Scientist: The target is a PIN domain-containing protein from Methylobacterium: MIGIDTNVLLRYALDDDTGQSPRAETLLESQDRSAEPAFVNLVVLIEFVWTLTRQDGFRKADVIAMLDALLASRVIMLADRSAVAAAVEAWRTGKAGFQDYLIGCLNQERGLRTTFTFDAVAAKHPSFSPMPA

The starting design is a 66-residue minibinder: MPRRSRIVVKIFNKFLKRYERKIKALAEEGDFERREEYFEEYLEVKAALERYLEDDFALRLADRQQ

Here is the predicted structure of the unmutated complex.
Amino acid sequence: MIGIDTNVLLRYALDDDTGQSPRAETLLESQDRSAEPAFVNLVVLIEFVWTLTRQDGFRKADVIAMLDALLASRVIMLADRSAVAAAVEAWRTGKAGFQDYLIGCLNQERGLRTTFTFDAVAAKHPSFSPMPA
Amino acid sequence: MPRRSRIVVKIFNKFLKRYERKIKALAEEGDFERREEYFEEYLEVKAALERYLEDDFALRLADRQQ
Repeated sequence: MIGIDTNVLLRYALDDDTGQSPRAETLLESQDRSAEPAFVNLVVLIEFVWTLTRQDGFRKADVIAMLDALLASRVIMLADRSAVAAAVEAWRTGKAGFQDYLIGCLNQERGLRTTFTFDAVAAKHPSFSPMPA
Repeated sequence: MPRRSRIVVKIFNKFLKRYERKIKALAEEGDFERREEYFEEYLEVKAALERYLEDDFALRLADRQQ
């Protein structure tokens, strides 16, 4: 099993560089066997989402759809897949950032009782509690 | 179709094509149990793309009405 960094994932997903994107596609398509996916850790995933969210013309719905595709892929194995999937579902209708929902969902899957936050928007999600007064 | 939507559709099509190739290979190998598993996943990915296209169309209409 191999890992990829954020730039490799971006070149593959965006197909936006005539030199590097074909190389990323070739690498990831060489992982045809479902038992040998490329691994994407949480650091890469967060950086990927942050980069896409800041890109002109991209909407939250577009980034969510790309995450849905990555979650469905047998070419990519995401770290903490179940927590990531839950965070994407929360982000779909929620107004906080993806990273907030990921924090809450990761902690929830770890069995934590709650995650305290100063963010009133994030606190609407059941995985969070507002800071005590 | 905006550039953002074409990019999203392209990544879905990459995965759908990979599923199609794997489904064909499994059928040729006679592994119909795994072929069916991959086909069910293929349908889920296809449904996700269809949902995205419907949502994207609705968002584009909302933008034009603002």

Where do they meet?

Colleague: Binder helix 1 lies across a largely nonpolar target patch including Y12, A13, F58, M66 and A69. Helix 2 reaches the target's charged R59, D62 and R74. All structures and binding changes here are computed predictions, not laboratory measurements.

Scientist: Give me a call on I11L: keep, cut, or indifferent?

Colleague: Keep; predicted binding improves greatly, making this the baseline. In helix 1, isoleucine contacts only target A13, while leucine also reaches Y12, M66 and A69. Branching farther from the backbone probably fits this hydrophobic patch better.

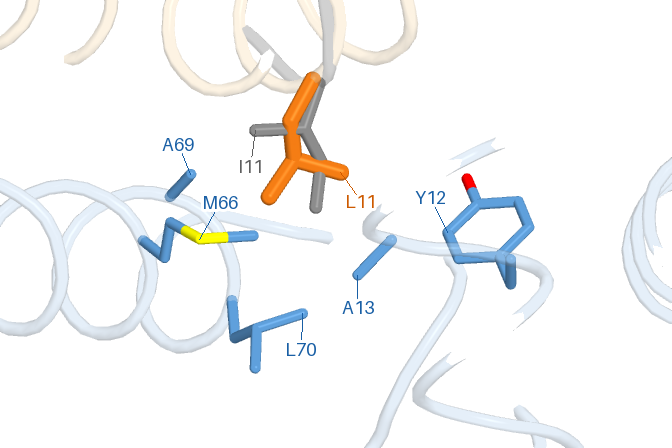
I11L beside target Y12, A13, M66 and A69, with the old side chain gray, the new one orange and target residues blue. Dashes in these pictures mark polar contacts in a single prediction; a bond that most other predictions lack is treated as absent in the text.

Scientist: Is K14R with E37V and L59D a neutral change?

Colleague: Yes, predicted neutral, so the baseline stays. Arginine preserves lysine's contacts with target Y12 and E25 and adds a salt bridge to D15. In helix 2, position 37 stays off the target, while the new aspartate pairs with target R59. The added bridges bring no evident net benefit.

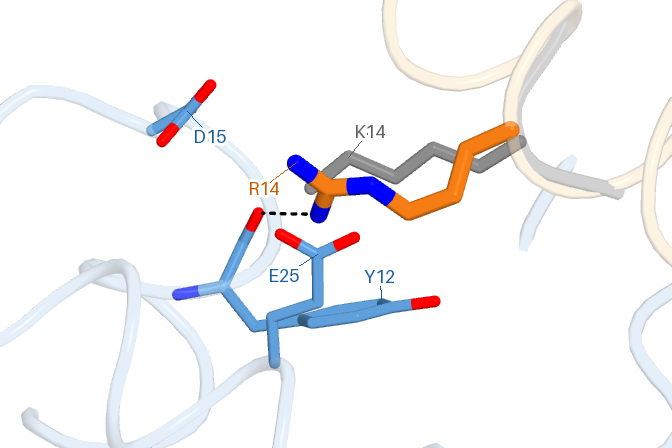
K14R with target Y12, D15 and E25.

Scientist: Which direction does binding move with R4D, V8K and R18Y?

Colleague: Downward, in the prediction. Binder position 4 loses target F58, R59 and D62. Lysine at 8 bridges to target D62 but gives up M66, and tyrosine at 18 loses the bridge to target D32. Any of these helix 1 losses could contribute.

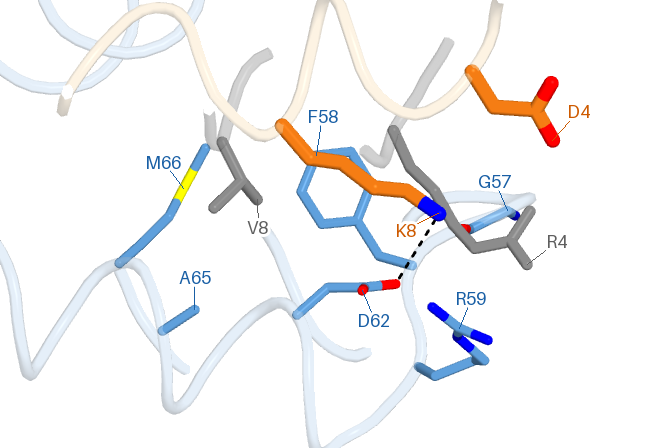
V8K and R4D near target F58, R59, D62 and M66.

Scientist: Keep or cut I7V with R51K and R60K?

Colleague: Cut; modelled binding worsens. Valine retains isoleucine's contacts with target L14, F58 and M66, and neither helix 2 lysine engages the target. Target R59 switches its salt bridge from binder D63 to D56. These contacts don't clearly explain the decline.

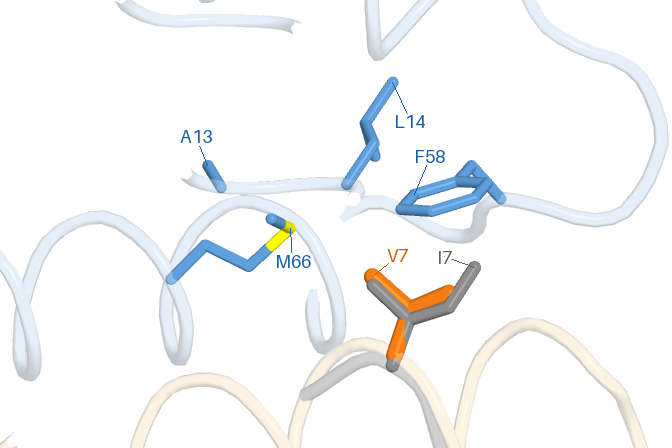
I7V against target L14, F58 and M66.

Scientist: Is D63E alone neutral?

Colleague: Yes, expected binding is about level, and the baseline stands. The longer acid in helix 2 only grazes target R59, where aspartate forms a salt bridge, suggesting that bridge is dispensable.

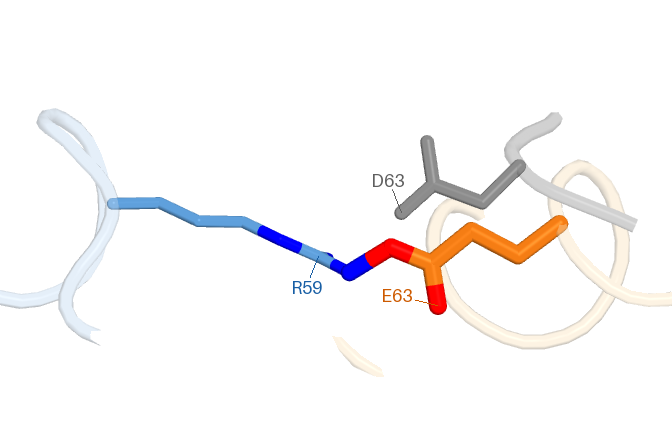
D63E beside target R59.

Scientist: Where does binding go with L11W, F15S and E41L?

Colleague: Sharply downward, as computed. Tryptophan adds contacts with target F48 and L70, but serine abandons phenylalanine's packing against target Y12, A69, L70, S73 and V75. Leucine at 41 touches target R74 without glutamate's salt bridge. Lost hydrophobic coverage is plausibly costly, though no substitution is isolated.

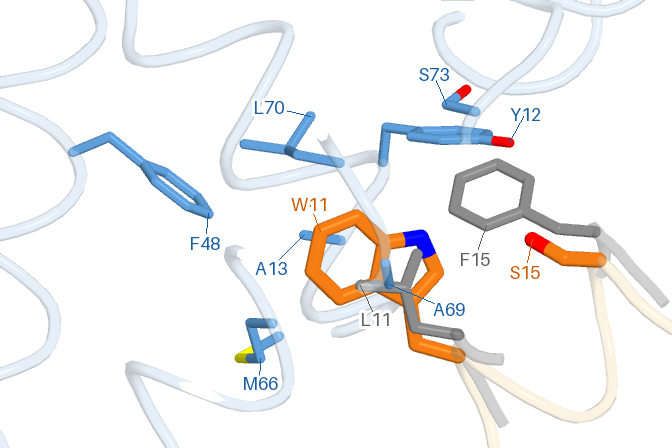
L11W and F15S among target Y12, F48, A69, L70 and S73.

Scientist: Is R18Y neutral by itself?

Colleague: No, it's predicted to be detrimental. Tyrosine keeps target V75 but loses arginine's contact with R74 and its salt bridge to D32. That acid probably wants a well-placed polar partner.

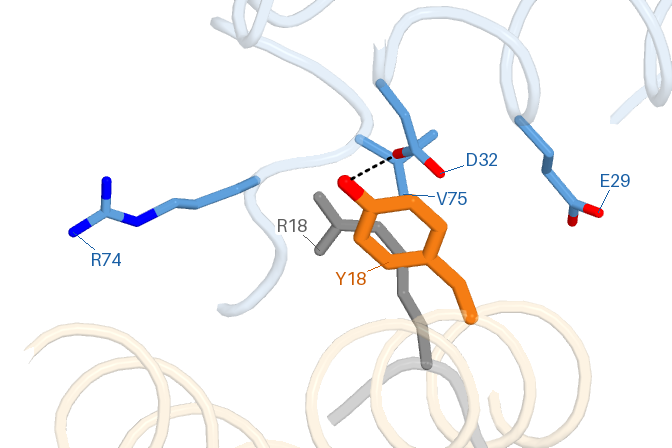
R18Y with target D32, R74 and V75.

Scientist: Does V8L with F15A and D56N leave binding unchanged?

Colleague: No, modelled binding is far weaker. Leucine adds target A65, and asparagine trades an acid near target D62 for a hydrogen bond to R59. Alanine, however, retains only target S73 from phenylalanine's broad footprint, again casting suspicion on a very small residue at 15.

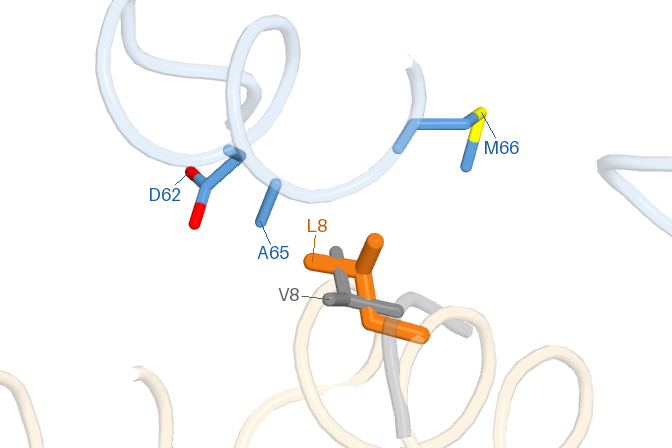
V8L beside target D62, A65 and M66.

Scientist: Which way with R4P, Y52Q and L59R?

Colleague: Predicted binding falls. Proline loses arginine's salt bridge to target D62, and glutamine loses tyrosine's hydrogen bond to the same acid. The binder's new arginine rests against target A61. Poorer engagement of target D62 may be responsible, though proline could also disturb helix 1.

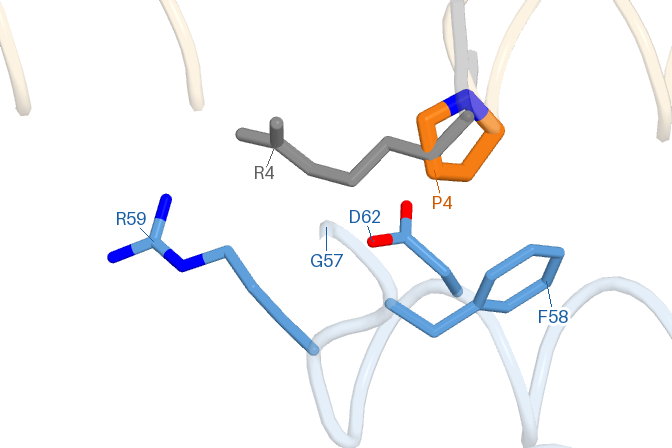
R4P near target F58, R59 and D62.

Scientist: Your call on D55I, L59Q and D63E?

Colleague: Keep; computed binding improves, and this variant becomes the baseline. Along helix 2, isoleucine brushes target A61 where aspartate has no stable contact. Glutamine, like leucine, skims target R59 and A61, while glutamate keeps the bridge to R59 and adds packing. Removing an acid near the acidic part of the site may help, but credit is uncertain.

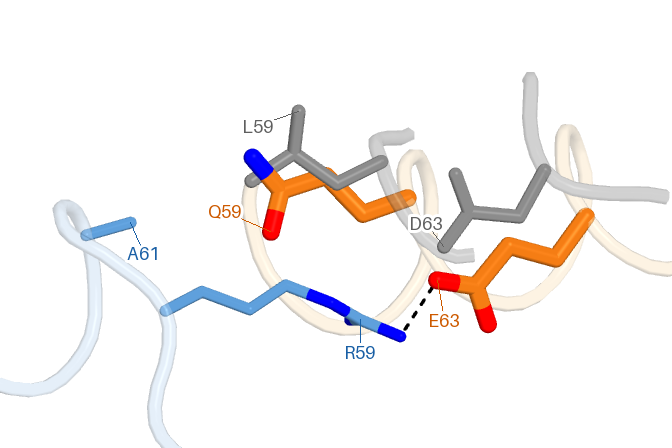
D63E and L59Q with target R59 and A61.

Scientist: Is V45A a neutral change?

Colleague: No, it's predicted to be beneficial and joins the baseline. Either side chain only grazes target A72. Elsewhere, binder F12 gains target D68, and binder E37 pairs with target R74. Perhaps the smaller residue lets helix 2 settle more favorably.

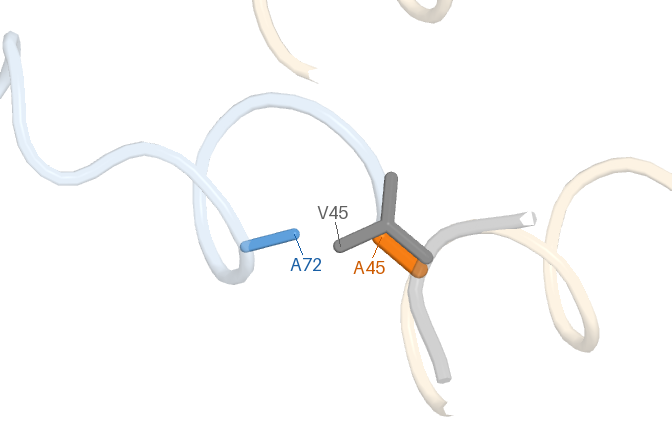
V45A opposite target A72.

Scientist: How does binding move with F12V, F15A and E41Q?

Colleague: Steeply downward, by prediction. Position 12 loses target A65 and D68 and scarcely reaches A69. Position 15 keeps only target S73, and glutamine gives up the salt bridge to target R74. Shrinking both aromatics probably leaves the nonpolar surface poorly covered.

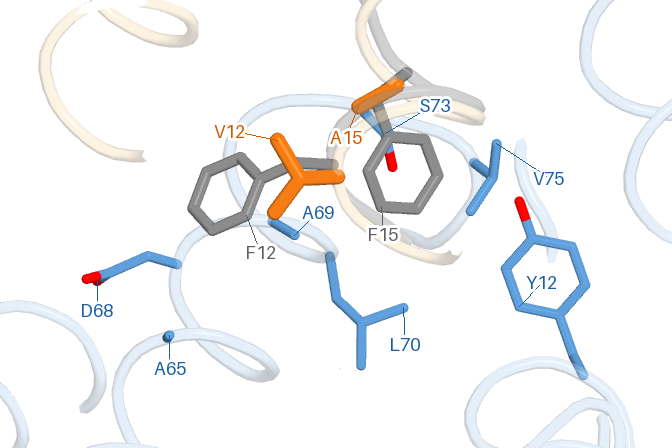
F15A and F12V over target Y12, A65, D68, A69 and S73.

Scientist: Keep, cut, or indifferent on Q59L?

Colleague: Indifferent; expected binding is flat, so glutamine stays. Leucine lies against target R59 without glutamine's hydrogen bond. That suggests L59Q contributes little to the earlier joint gain.

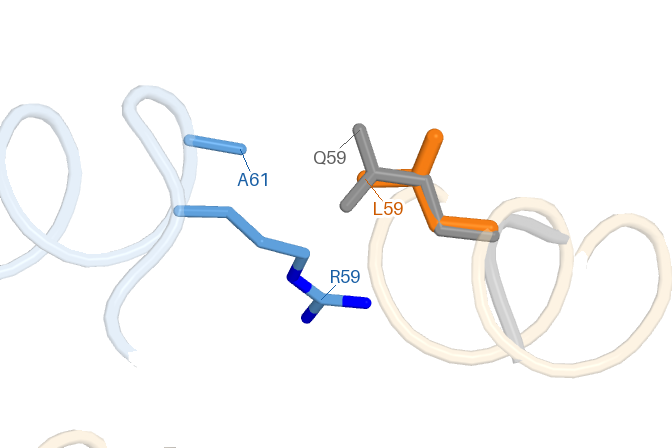
Q59L beside target R59 and A61.

Scientist: Is Y52N neutral for binding?

Colleague: No, it's strongly detrimental in the prediction. From helix 2, tyrosine covers target A61, D62 and A65 and hydrogen-bonds to D62. Asparagine keeps A65 and bonds to target D68 instead, while binder R4 also loses its bridge to D62. The ring's reach and hydroxyl seem to organize this region.

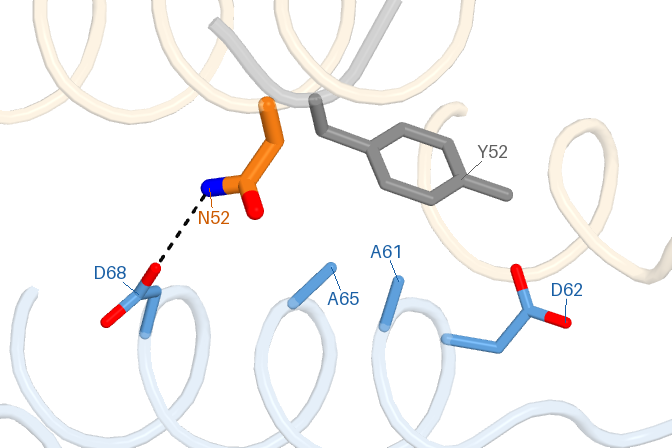
Y52N with target A61, D62, A65 and D68.

Scientist: Which direction with F15V, R18H and R35A?

Colleague: Upward, as modelled, and all three enter the baseline. Valine gives up target Y12 and L70 but holds A69 and S73 and adds A72. Histidine replaces the salt bridge to target D32 with a hydrogen bond, while position 35 stays outside the interface. Apparently 15 can do without a ring and 18 without arginine, though their separate effects are unknown.

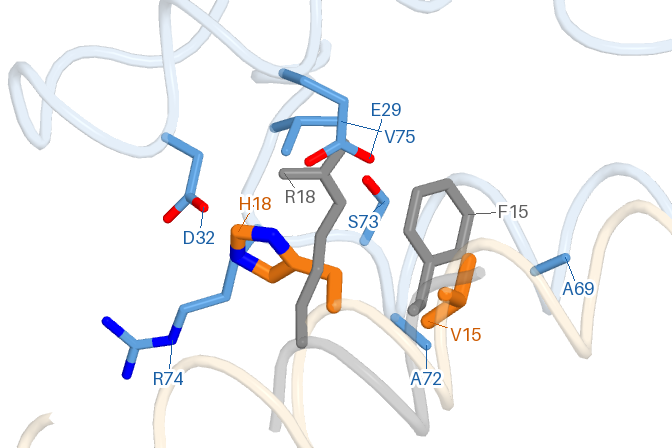
F15V and R18H near target D32, A69, A72, S73 and V75.

Scientist: What's the call on K14L?

Colleague: Cut; predicted binding worsens. Leucine keeps target Y12 and gains E29, V75 and I76, but forfeits lysine's salt bridges to target D15 and E25. Positive charge seems more useful here than extra packing.

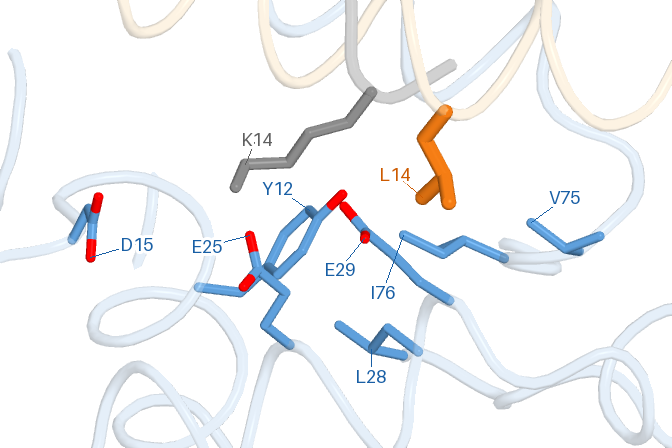
K14L among target Y12, D15, E25, E29, V75 and I76.

Scientist: Is Q59S neutral?

Colleague: Yes, computed binding hardly moves, and the baseline is unchanged. The shorter serine loses the hydrogen bond to target R59 and only brushes it, consistent with a tolerant position.

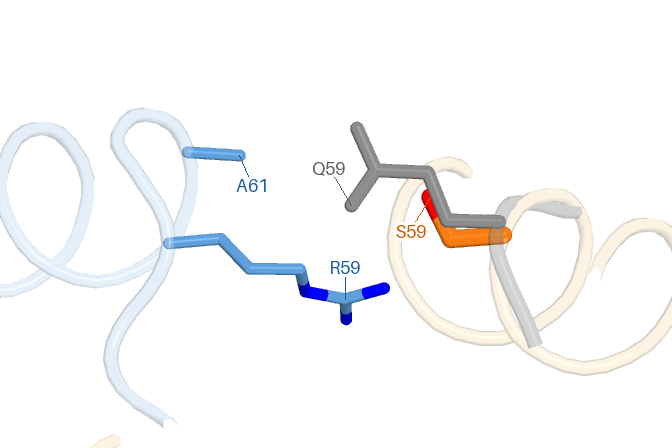
Q59S beside target R59 and A61.

Scientist: Which design comes out best overall?

Colleague: The one carrying I11L, F15V, R18H, R35A, V45A, D55I, L59Q and D63E. It is predicted to bind far better than the start, with a confidently modelled interface: MPRRSRIVVKLFNKVLKHYERKIKALAEEGDFERAEEYFEEYLEAKAALERYLEIDFAQRLAERQQ

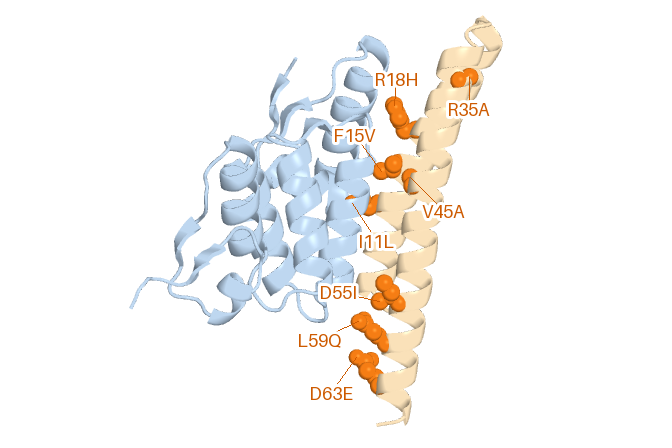
The final complex, with the target pale blue, the binder pale orange and side chains that differ from the start as orange spheres.

Scientist: So what does this target want from a binder?

Colleague: The predictions favor a hydrophobic face on helix 1, built from I7, V8, L11, F12 and valine or phenylalanine at 15, with the clearest evidence for leucine at 11. Around it, they favor lysine or arginine at 14 for target D15 and E25, and histidine or arginine at 18 for target D32. Binder Y52 and R4 engage target D62, and binder E41 pairs with target R74, although R4 and E41 change only in combinations. Alanine is preferred to valine at binder position 45, while 59 is permissive.

They argue against leucine at 14, tyrosine at 18 and asparagine at 52. Alanine or serine at 15 also looks risky, since every variant carrying either fares far worse, albeit alongside other substitutions.